A helical minibinder against an Arthrobacter HPt domain protein

The target is an Arthrobacter protein containing a histidine phosphotransfer (HPt) domain, and the sequence used here may be only part of the full protein. Its binding site is mostly helical, with a hydrophobic patch bordered by serines and charged side chains.

Target sequence: MGLSLKSDKAKTGSAPESSDRDAGPRRYRTRINREPVLDRLRVQELAGGIHSQSRLLEFLNLFLVLLPSRVNNVVIALDSGDHEAASAAAQSLASSAAMAGAARLELVALLVDADLRIGRMDRARETGRRLGPDASELASALSRLLTGH

Starting binder, 77 residues: MKIKKRLRYIAERLKRRFKTLKKLAKKNKKEVKKELKEMIEEIDLLLEILRKNFGKTRAYKRIARMYRLMYRLWKKL

Predicted structure:
């Protein structure tokens, strides 16, 4: 019960938070937002010539299909407090994002895992709250690429 | 030049992912087997792309080794 009394400060906080470097969902905001959602240069470097484009599109489509479940695996494990499952899920998401050129989501997953490795489930959970919105933005970018926008 | 560094980084990410899944497999066999299958499918496509565009380079071979290790673990589970 002593811990719940400290949460009253967080509930009464106004929109501007002067201690953002220690505050959960804003902890890494500038660093994460510097990364592109999808690094098209990395994607193009993999593509090579036009004749290899169909396999690249198949690869990116597979990544897109698997993305919701990989994000959900991280979120569920964070919510349940299962450090081992959350770290494994975050590493899976980071590895897959790295292959697809999804630089922003890759960094979010790496930072979640980094906080898990130092025992800060509270920080990992706060950073993890952007996984859903960031994955949605990535899915939109990939869908545009896959349809030839 | 940048592509070689990027592929080496990807190989390191896959190696860490494999080590973690190998540890987790002892108590989460079904979930790990599913994740390995998904990873194997992704890496198979990546290897085909790399082979067609760059040939069987050192980077290709590093990632192919991770494919073989993951496939071997997947079969055991």
């Amino acid at each position: 019960m002593g811990l719940s009394l400290k949460s009253d400060k967080a509930k009464t906080g106004s929109a501007p938070e002067s201690s953002d470097r220690d505050a959960g969902p804003r902890r890494y905001r500038t660093r994460i937002n510097r990364e592109p959602v999808l690094d098209r240069l990395r994607v193009q470097e993999l593509a090579g010539g036009i004749h290899s484009q169909s396999r690249l599109l198949e690869f990116l489509n597979l990544f897109l299909v698997l993305l919701p479940s990989r994000v959900n695996n991280v979120v569920i494990a964070l919510d349940s407090g299962d450090h081992e499952a959350a770290s494994a899920a975050a590493q899976s998401l980071a590895s897959s994002a790295a292959m697809a050129g999804a630089a922003r989501l890759e960094l979010v997953a790496l930072l979640v895992d980094a906080d898990l490795r130092i025992g800060r489930m509270d920080r990992a959970r706060e950073t993890g709250r952007r996984l859903g919105p960031d994955a949605s933005e990535l899915a939109s970018a990939l869908s545009r690429l896959l349809t030839g926008h | 030049m940048k592509i070689k560094k990027r592929l080496r980084y990807i190989a390191e990410r896959l190696k860490r992912r494999f080590k973690t899944l190998k540890k987790l497999a002892k108590k989460n066999k079904k979930e790990v087997k599913k994740e390995l299958k998904e990873m194997i499918e992704e890496i198979d496509l990546l290897l085909e792309i790399l082979r067609k565009n760059f040939g069987k380079t050192r980077a290709y071979k590093r990632i192919a080794r991770m494919y073989r290790l993951m496939y071997r673990l997947w079969k055991k589970l």

All structures and binding effects described here are computed predictions, not measurements.

The binder's first helix lies along target A88, Q91, S92, S95 and A98, while its second covers target L46, F59, L62, L66 and M99 and forms salt bridges with target R55 and R70. Each mutant is compared with the parent sequence, meaning the best design at that point.

The first substitution is F54Y, in the binder's second helix, where the phenylalanine only grazes target E45. With F54Y, the modelled binder appears to hold the target more tightly. The tyrosine hydrogen bonds to the backbone of target E45, and binder R6 gains a bond to the backbone of target M99. The added hydroxyl probably gives a loosely placed ring a polar anchor. F54Y is carried forward.

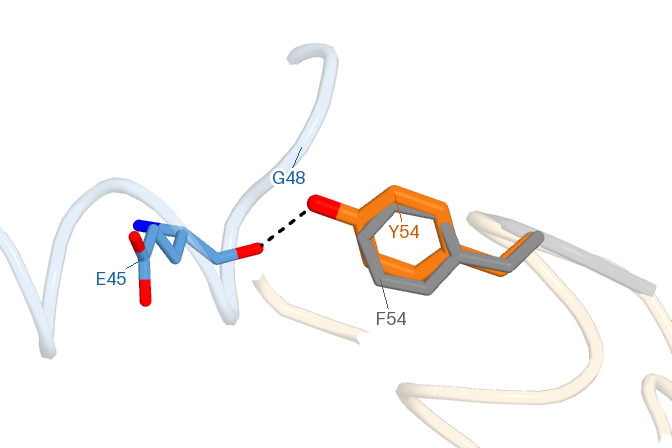
F54Y beside target E45 and G48, with the old side chain in gray, the new one in orange and target residues in blue. Each close-up shows one of several predicted models, with close polar atoms joined by dashes; a bond that most other predictions lack is treated as absent in the text.

R16E reverses a charge in the first helix, where the arginine rests against the similarly charged target R117. Given this substitution, the binder is predicted to bind no differently. The glutamate forms a salt bridge with R117, but the pairing may repay little more than the cost of displacing water. The parent sequence keeps R16.

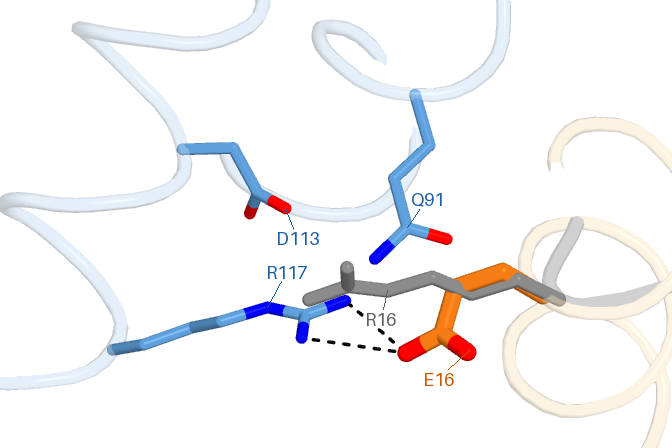
R16E with target Q91, D113 and R117.

R16Q replaces the same neighbour of target R117 with a neutral amide. Against the parent sequence, predicted binding is equivalent. The glutamine leaves R117 and only brushes target Q91. Since positive, negative and neutral side chains fare alike, position 16 seems to contribute little, and it stays unchanged.

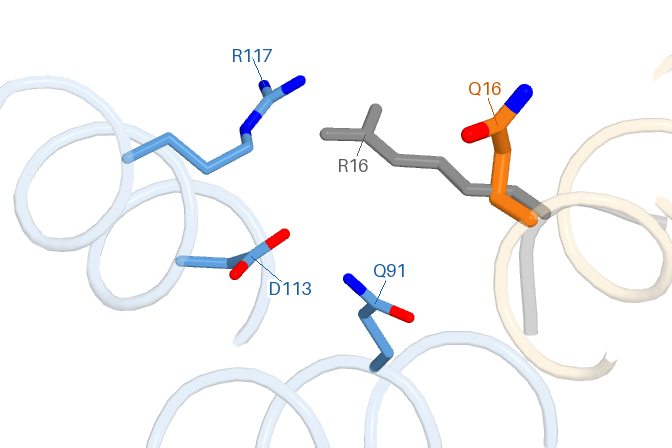
R16Q with target Q91, D113 and R117.

E48D shortens a second-helix glutamate that lies against target R55 and forms a salt bridge with it. With E48D, the binder appears to bind just as tightly in the model. Aspartate keeps the bridge and gives up the packing, which suggests that the extra methylene is dispensable. The substitution is not adopted.

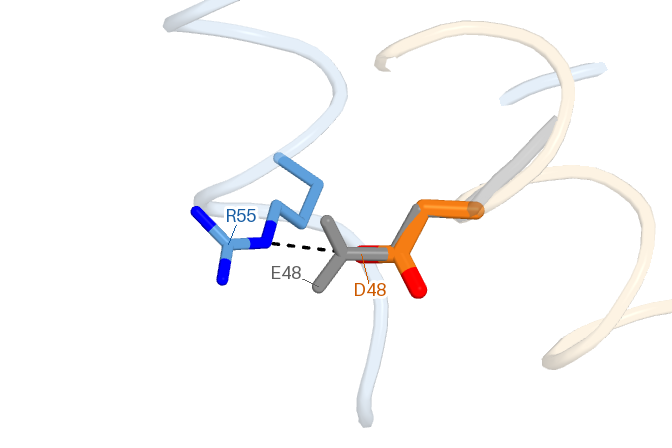
E48D with target R55.

M1S changes the binder's amino-terminal residue, which has no lasting contact with the target. If the binder is given M1S, it is expected to bind much as before. Serine likewise finds no partner, the likely reason for the indifference, and M1 remains.

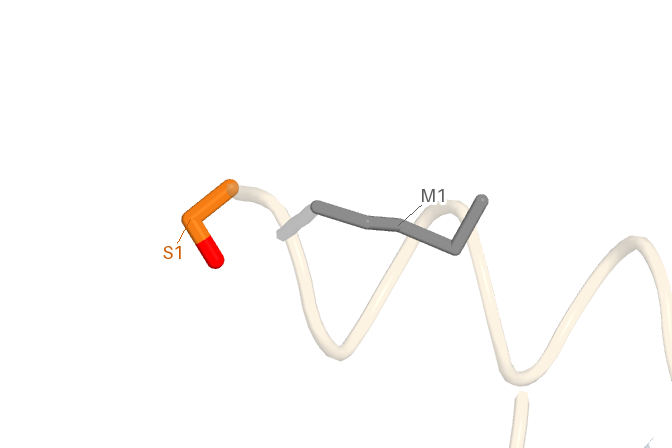
M1S, with the old binder laid onto the new pose and no target residue near enough to draw.

E42R alters the middle of the second helix. The glutamate sits against target L62, L66 and M99, pairs with target R70 and hydrogen bonds to target S96. Relative to the parent sequence, predicted binding is far worse. The mutant cannot be placed reliably on the target, so its contacts are unknown. A plausible inference is that a long cation is hard to fit into this crowded spot beside R70. E42 is retained.

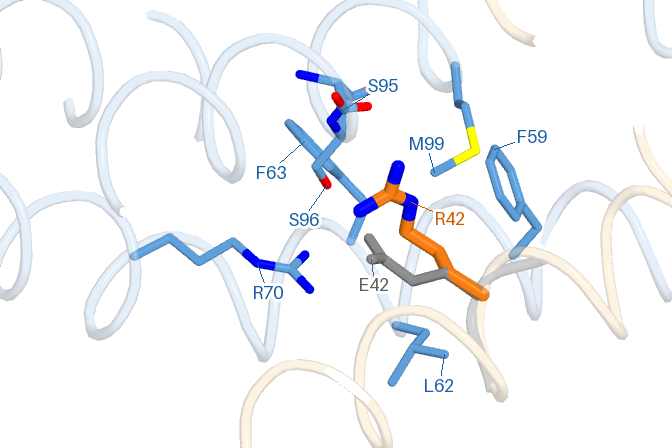
E42R laid onto the earlier design's pose, with target F59, L62, F63, R70, S95, S96 and M99.

K52M removes the charge from a second-helix side chain that touches target S52. With K52M, computed affinity appears unchanged. Methionine lies against both H51 and S52 in a target loop, but these polar residues probably offer little hydrophobic burial. The parent sequence keeps its lysine.

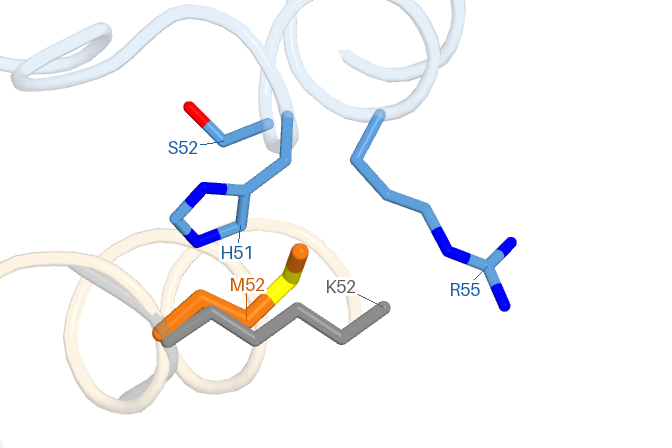
K52M with target H51, S52 and R55.

L24T puts a smaller, polar residue in the first helix, where leucine leans on target E84. A binder given L24T is predicted to bind no differently. Threonine scarcely reaches E84, while elsewhere binder L14 meets target M99 and binder R17 moves away from target R70. The leucine contact may be minor, or these shifts may offset its loss. L24 stays.

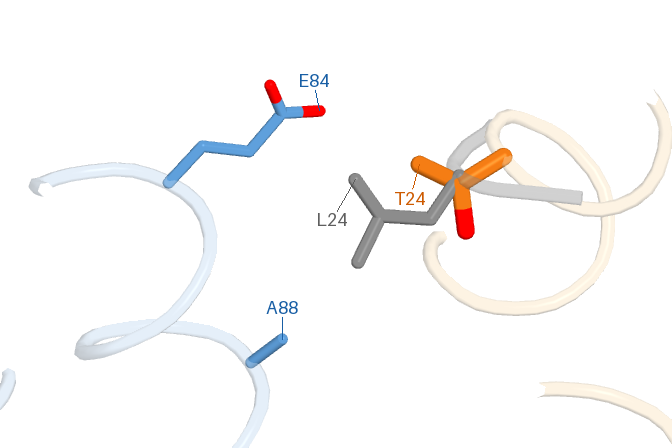
L24T with target E84 and A88.

E41D shortens a second-helix acid that has only glancing contact with target L62. Mutant and parent sequence are equivalent in predicted binding. Aspartate is just as marginal to L62, as might be expected of an acid beside a leucine, and the salt bridge from binder E38 to target R70 disappears without evident cost. The substitution is set aside.

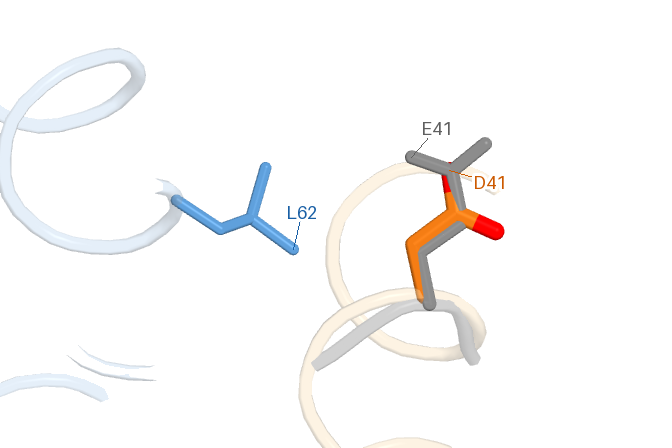
E41D with target L62.

E48H exchanges the glutamate paired with target R55 for an imidazole. With E48H, the modelled binder appears to hold on just as tightly. Histidine lies against R55 and hydrogen bonds to it. Taken with E48D, this suggests that several polar partners serve equally and that a formal charge is optional. E48 remains in the parent sequence.

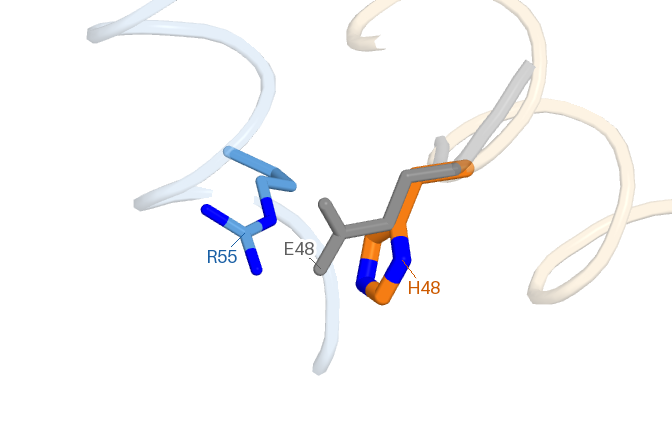
E48H with target R55.

R17E reverses the charge of a first-helix arginine that touches target S92 and S95, hydrogen bonds to S92 and sits close to target R70. If the binder is given R17E, it is predicted to bind better. The glutamate hydrogen bonds to both serines and lies against target Q91 and S92, while its backbone bonds to Q91. It forms no salt bridge with R70. The gain probably combines relief of charge repulsion with a better fit to the serine hydroxyls, although the two cannot be separated here. R17E joins F54Y in the parent sequence.

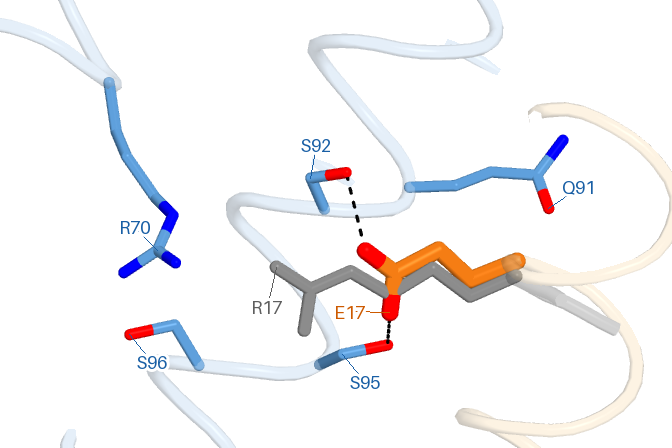
R17E with target R70, Q91, S92, S95 and S96.

K52M is now made in this new background, where the lysine lies near the positive charge of target R55. With K52M, predicted binding appears just as tight. Methionine removes that charge pairing and touches target S52, while binder R6 loses contacts with target L46 and M99. The repulsion may be weak, or its relief offset by these losses. K52 is kept.

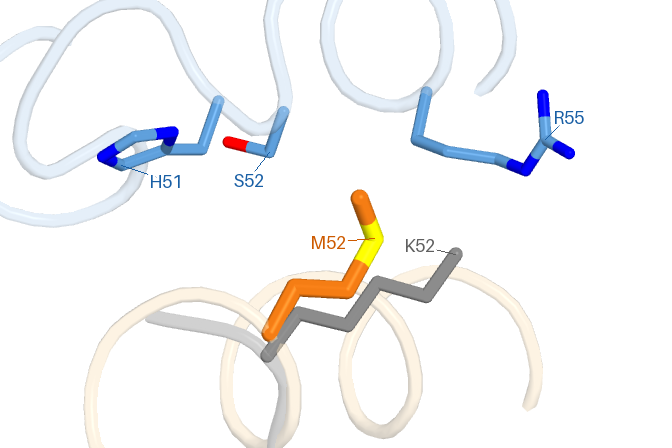
K52M with target H51, S52 and R55.

E42Q neutralizes the glutamate that pairs with target R70 and bonds to target S96, while preserving its shape. Given E42Q, the binder is expected to bind no differently. Glutamine still fits against target L62, L66 and M99 and hydrogen bonds to R70 and S96, and binder E38 regains its salt bridge to R70. A negative charge at position 42 thus seems unnecessary in this background. The parent sequence is unchanged.

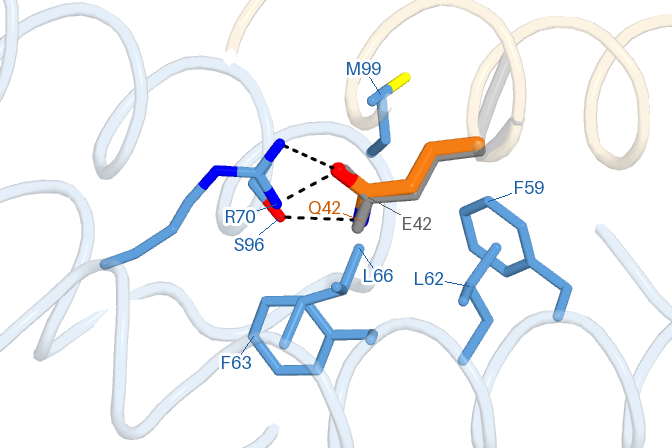
E42Q with target F59, L62, F63, L66, R70, S96 and M99.

E42S cuts back the same side chain, removing the length that reaches target R70 and S96. Compared with the parent sequence, computed binding is equivalent. Serine only skims target F59, L62, L66 and M99, and binder E35 recovers a hydrogen bond to target S92. This tolerance suggests that E42R suffers more from arginine's bulk or charge than from the loss of glutamate, although E42R is tested only without R17E. E42 again stays.

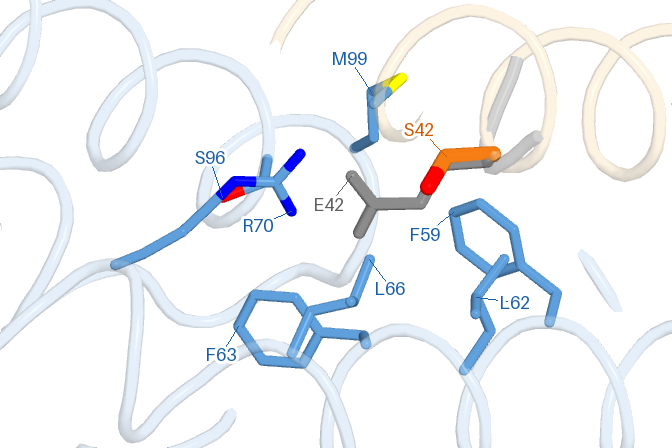
E42S with target F59, L62, F63, L66, R70, S96 and M99.

R6I replaces a first-helix arginine that hydrogen bonds to the backbone of target R42, A98 and M99, rests on target R42 and L46, and pairs with target E45. With R6I, the binder appears to bind just as tightly in the model. Isoleucine lies against R42 and E45 without the polar bonds, and binder I3 reaches target L46. The contacts do not readily explain why losing that network costs so little. R6I is not carried forward.

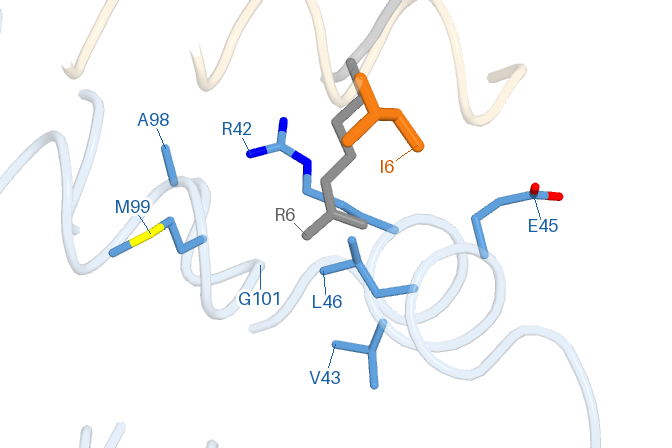
R6I with target R42, V43, E45, L46, A98, M99 and G101.

K52E reverses the charge of the lysine near target R55. If the binder is given K52E, its predicted affinity stays about the same. Glutamate lies against R55 and forms a salt bridge with it. As lysine, methionine and glutamate all fare alike, water probably screens the charges at this position. The lysine remains.

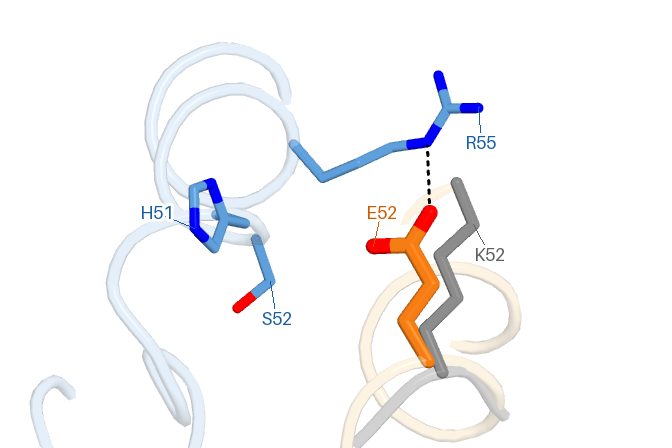
K52E with target H51, S52 and R55.

R6K keeps the positive charge but removes the guanidinium of the residue that engages target E45 and the backbone of target R42, A98 and M99. Set against the parent sequence, the mutant is equivalent in predicted binding. Lysine loses those bonds and lies against the like-charged R42, while binder R13 gains contact with target A94 and S95. Together with R6I, this implies that the arginine's network is worth less than its appearance suggests. R6 is retained.

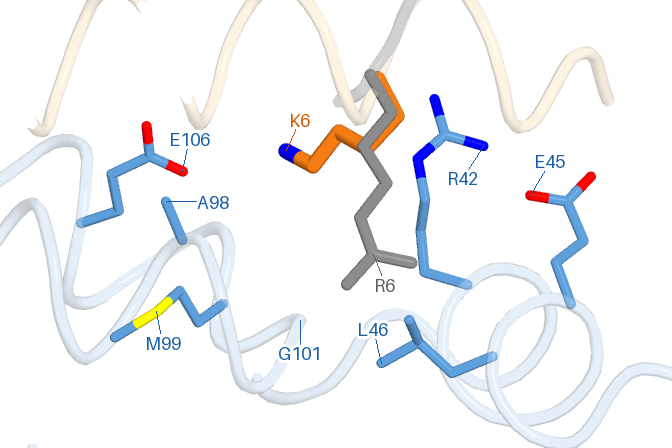
R6K with target R42, E45, L46, A98, M99, G101 and E106.

The best design overall is R17E/F54Y, which has a confidently modelled interface and is predicted to bind better than the starting binder.

Final sequence: MKIKKRLRYIAERLKREFKTLKKLAKKNKKEVKKELKEMIEEIDLLLEILRKNYGKTRAYKRIARMYRLMYRLWKKL

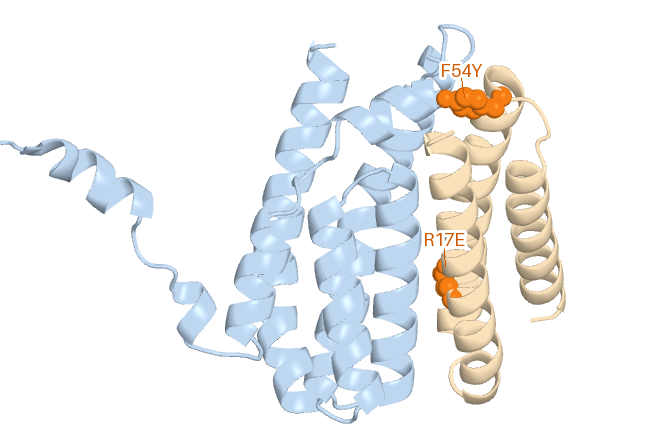
The whole final complex, with the target in pale blue, the binder in pale orange and the R17E/F54Y side chains as orange spheres.

The predictions favor a binder that covers the target's hydrophobic patch and hydrogen bonds to its borders. Binder I10, I43, L45, L46 and I49 supply nonpolar side chains to the surface around target L46, F59, L62 and M99, though their importance is inferred from contacts alone. The gains come from glutamate at binder position 17, facing target Q91, S92 and S95, and tyrosine at position 54, reaching the backbone of target E45.

Binder position 42 accepts glutamate, glutamine or serine, and position 48 accepts glutamate, aspartate or histidine opposite target R55. Positions 1, 6, 16, 24, 41 and 52 are indifferent to the substitutions tried, and new salt bridges to target R55 or R117 bring no predicted benefit. What the predictions disfavor is arginine near target R70, at binder position 17 and above all at position 42.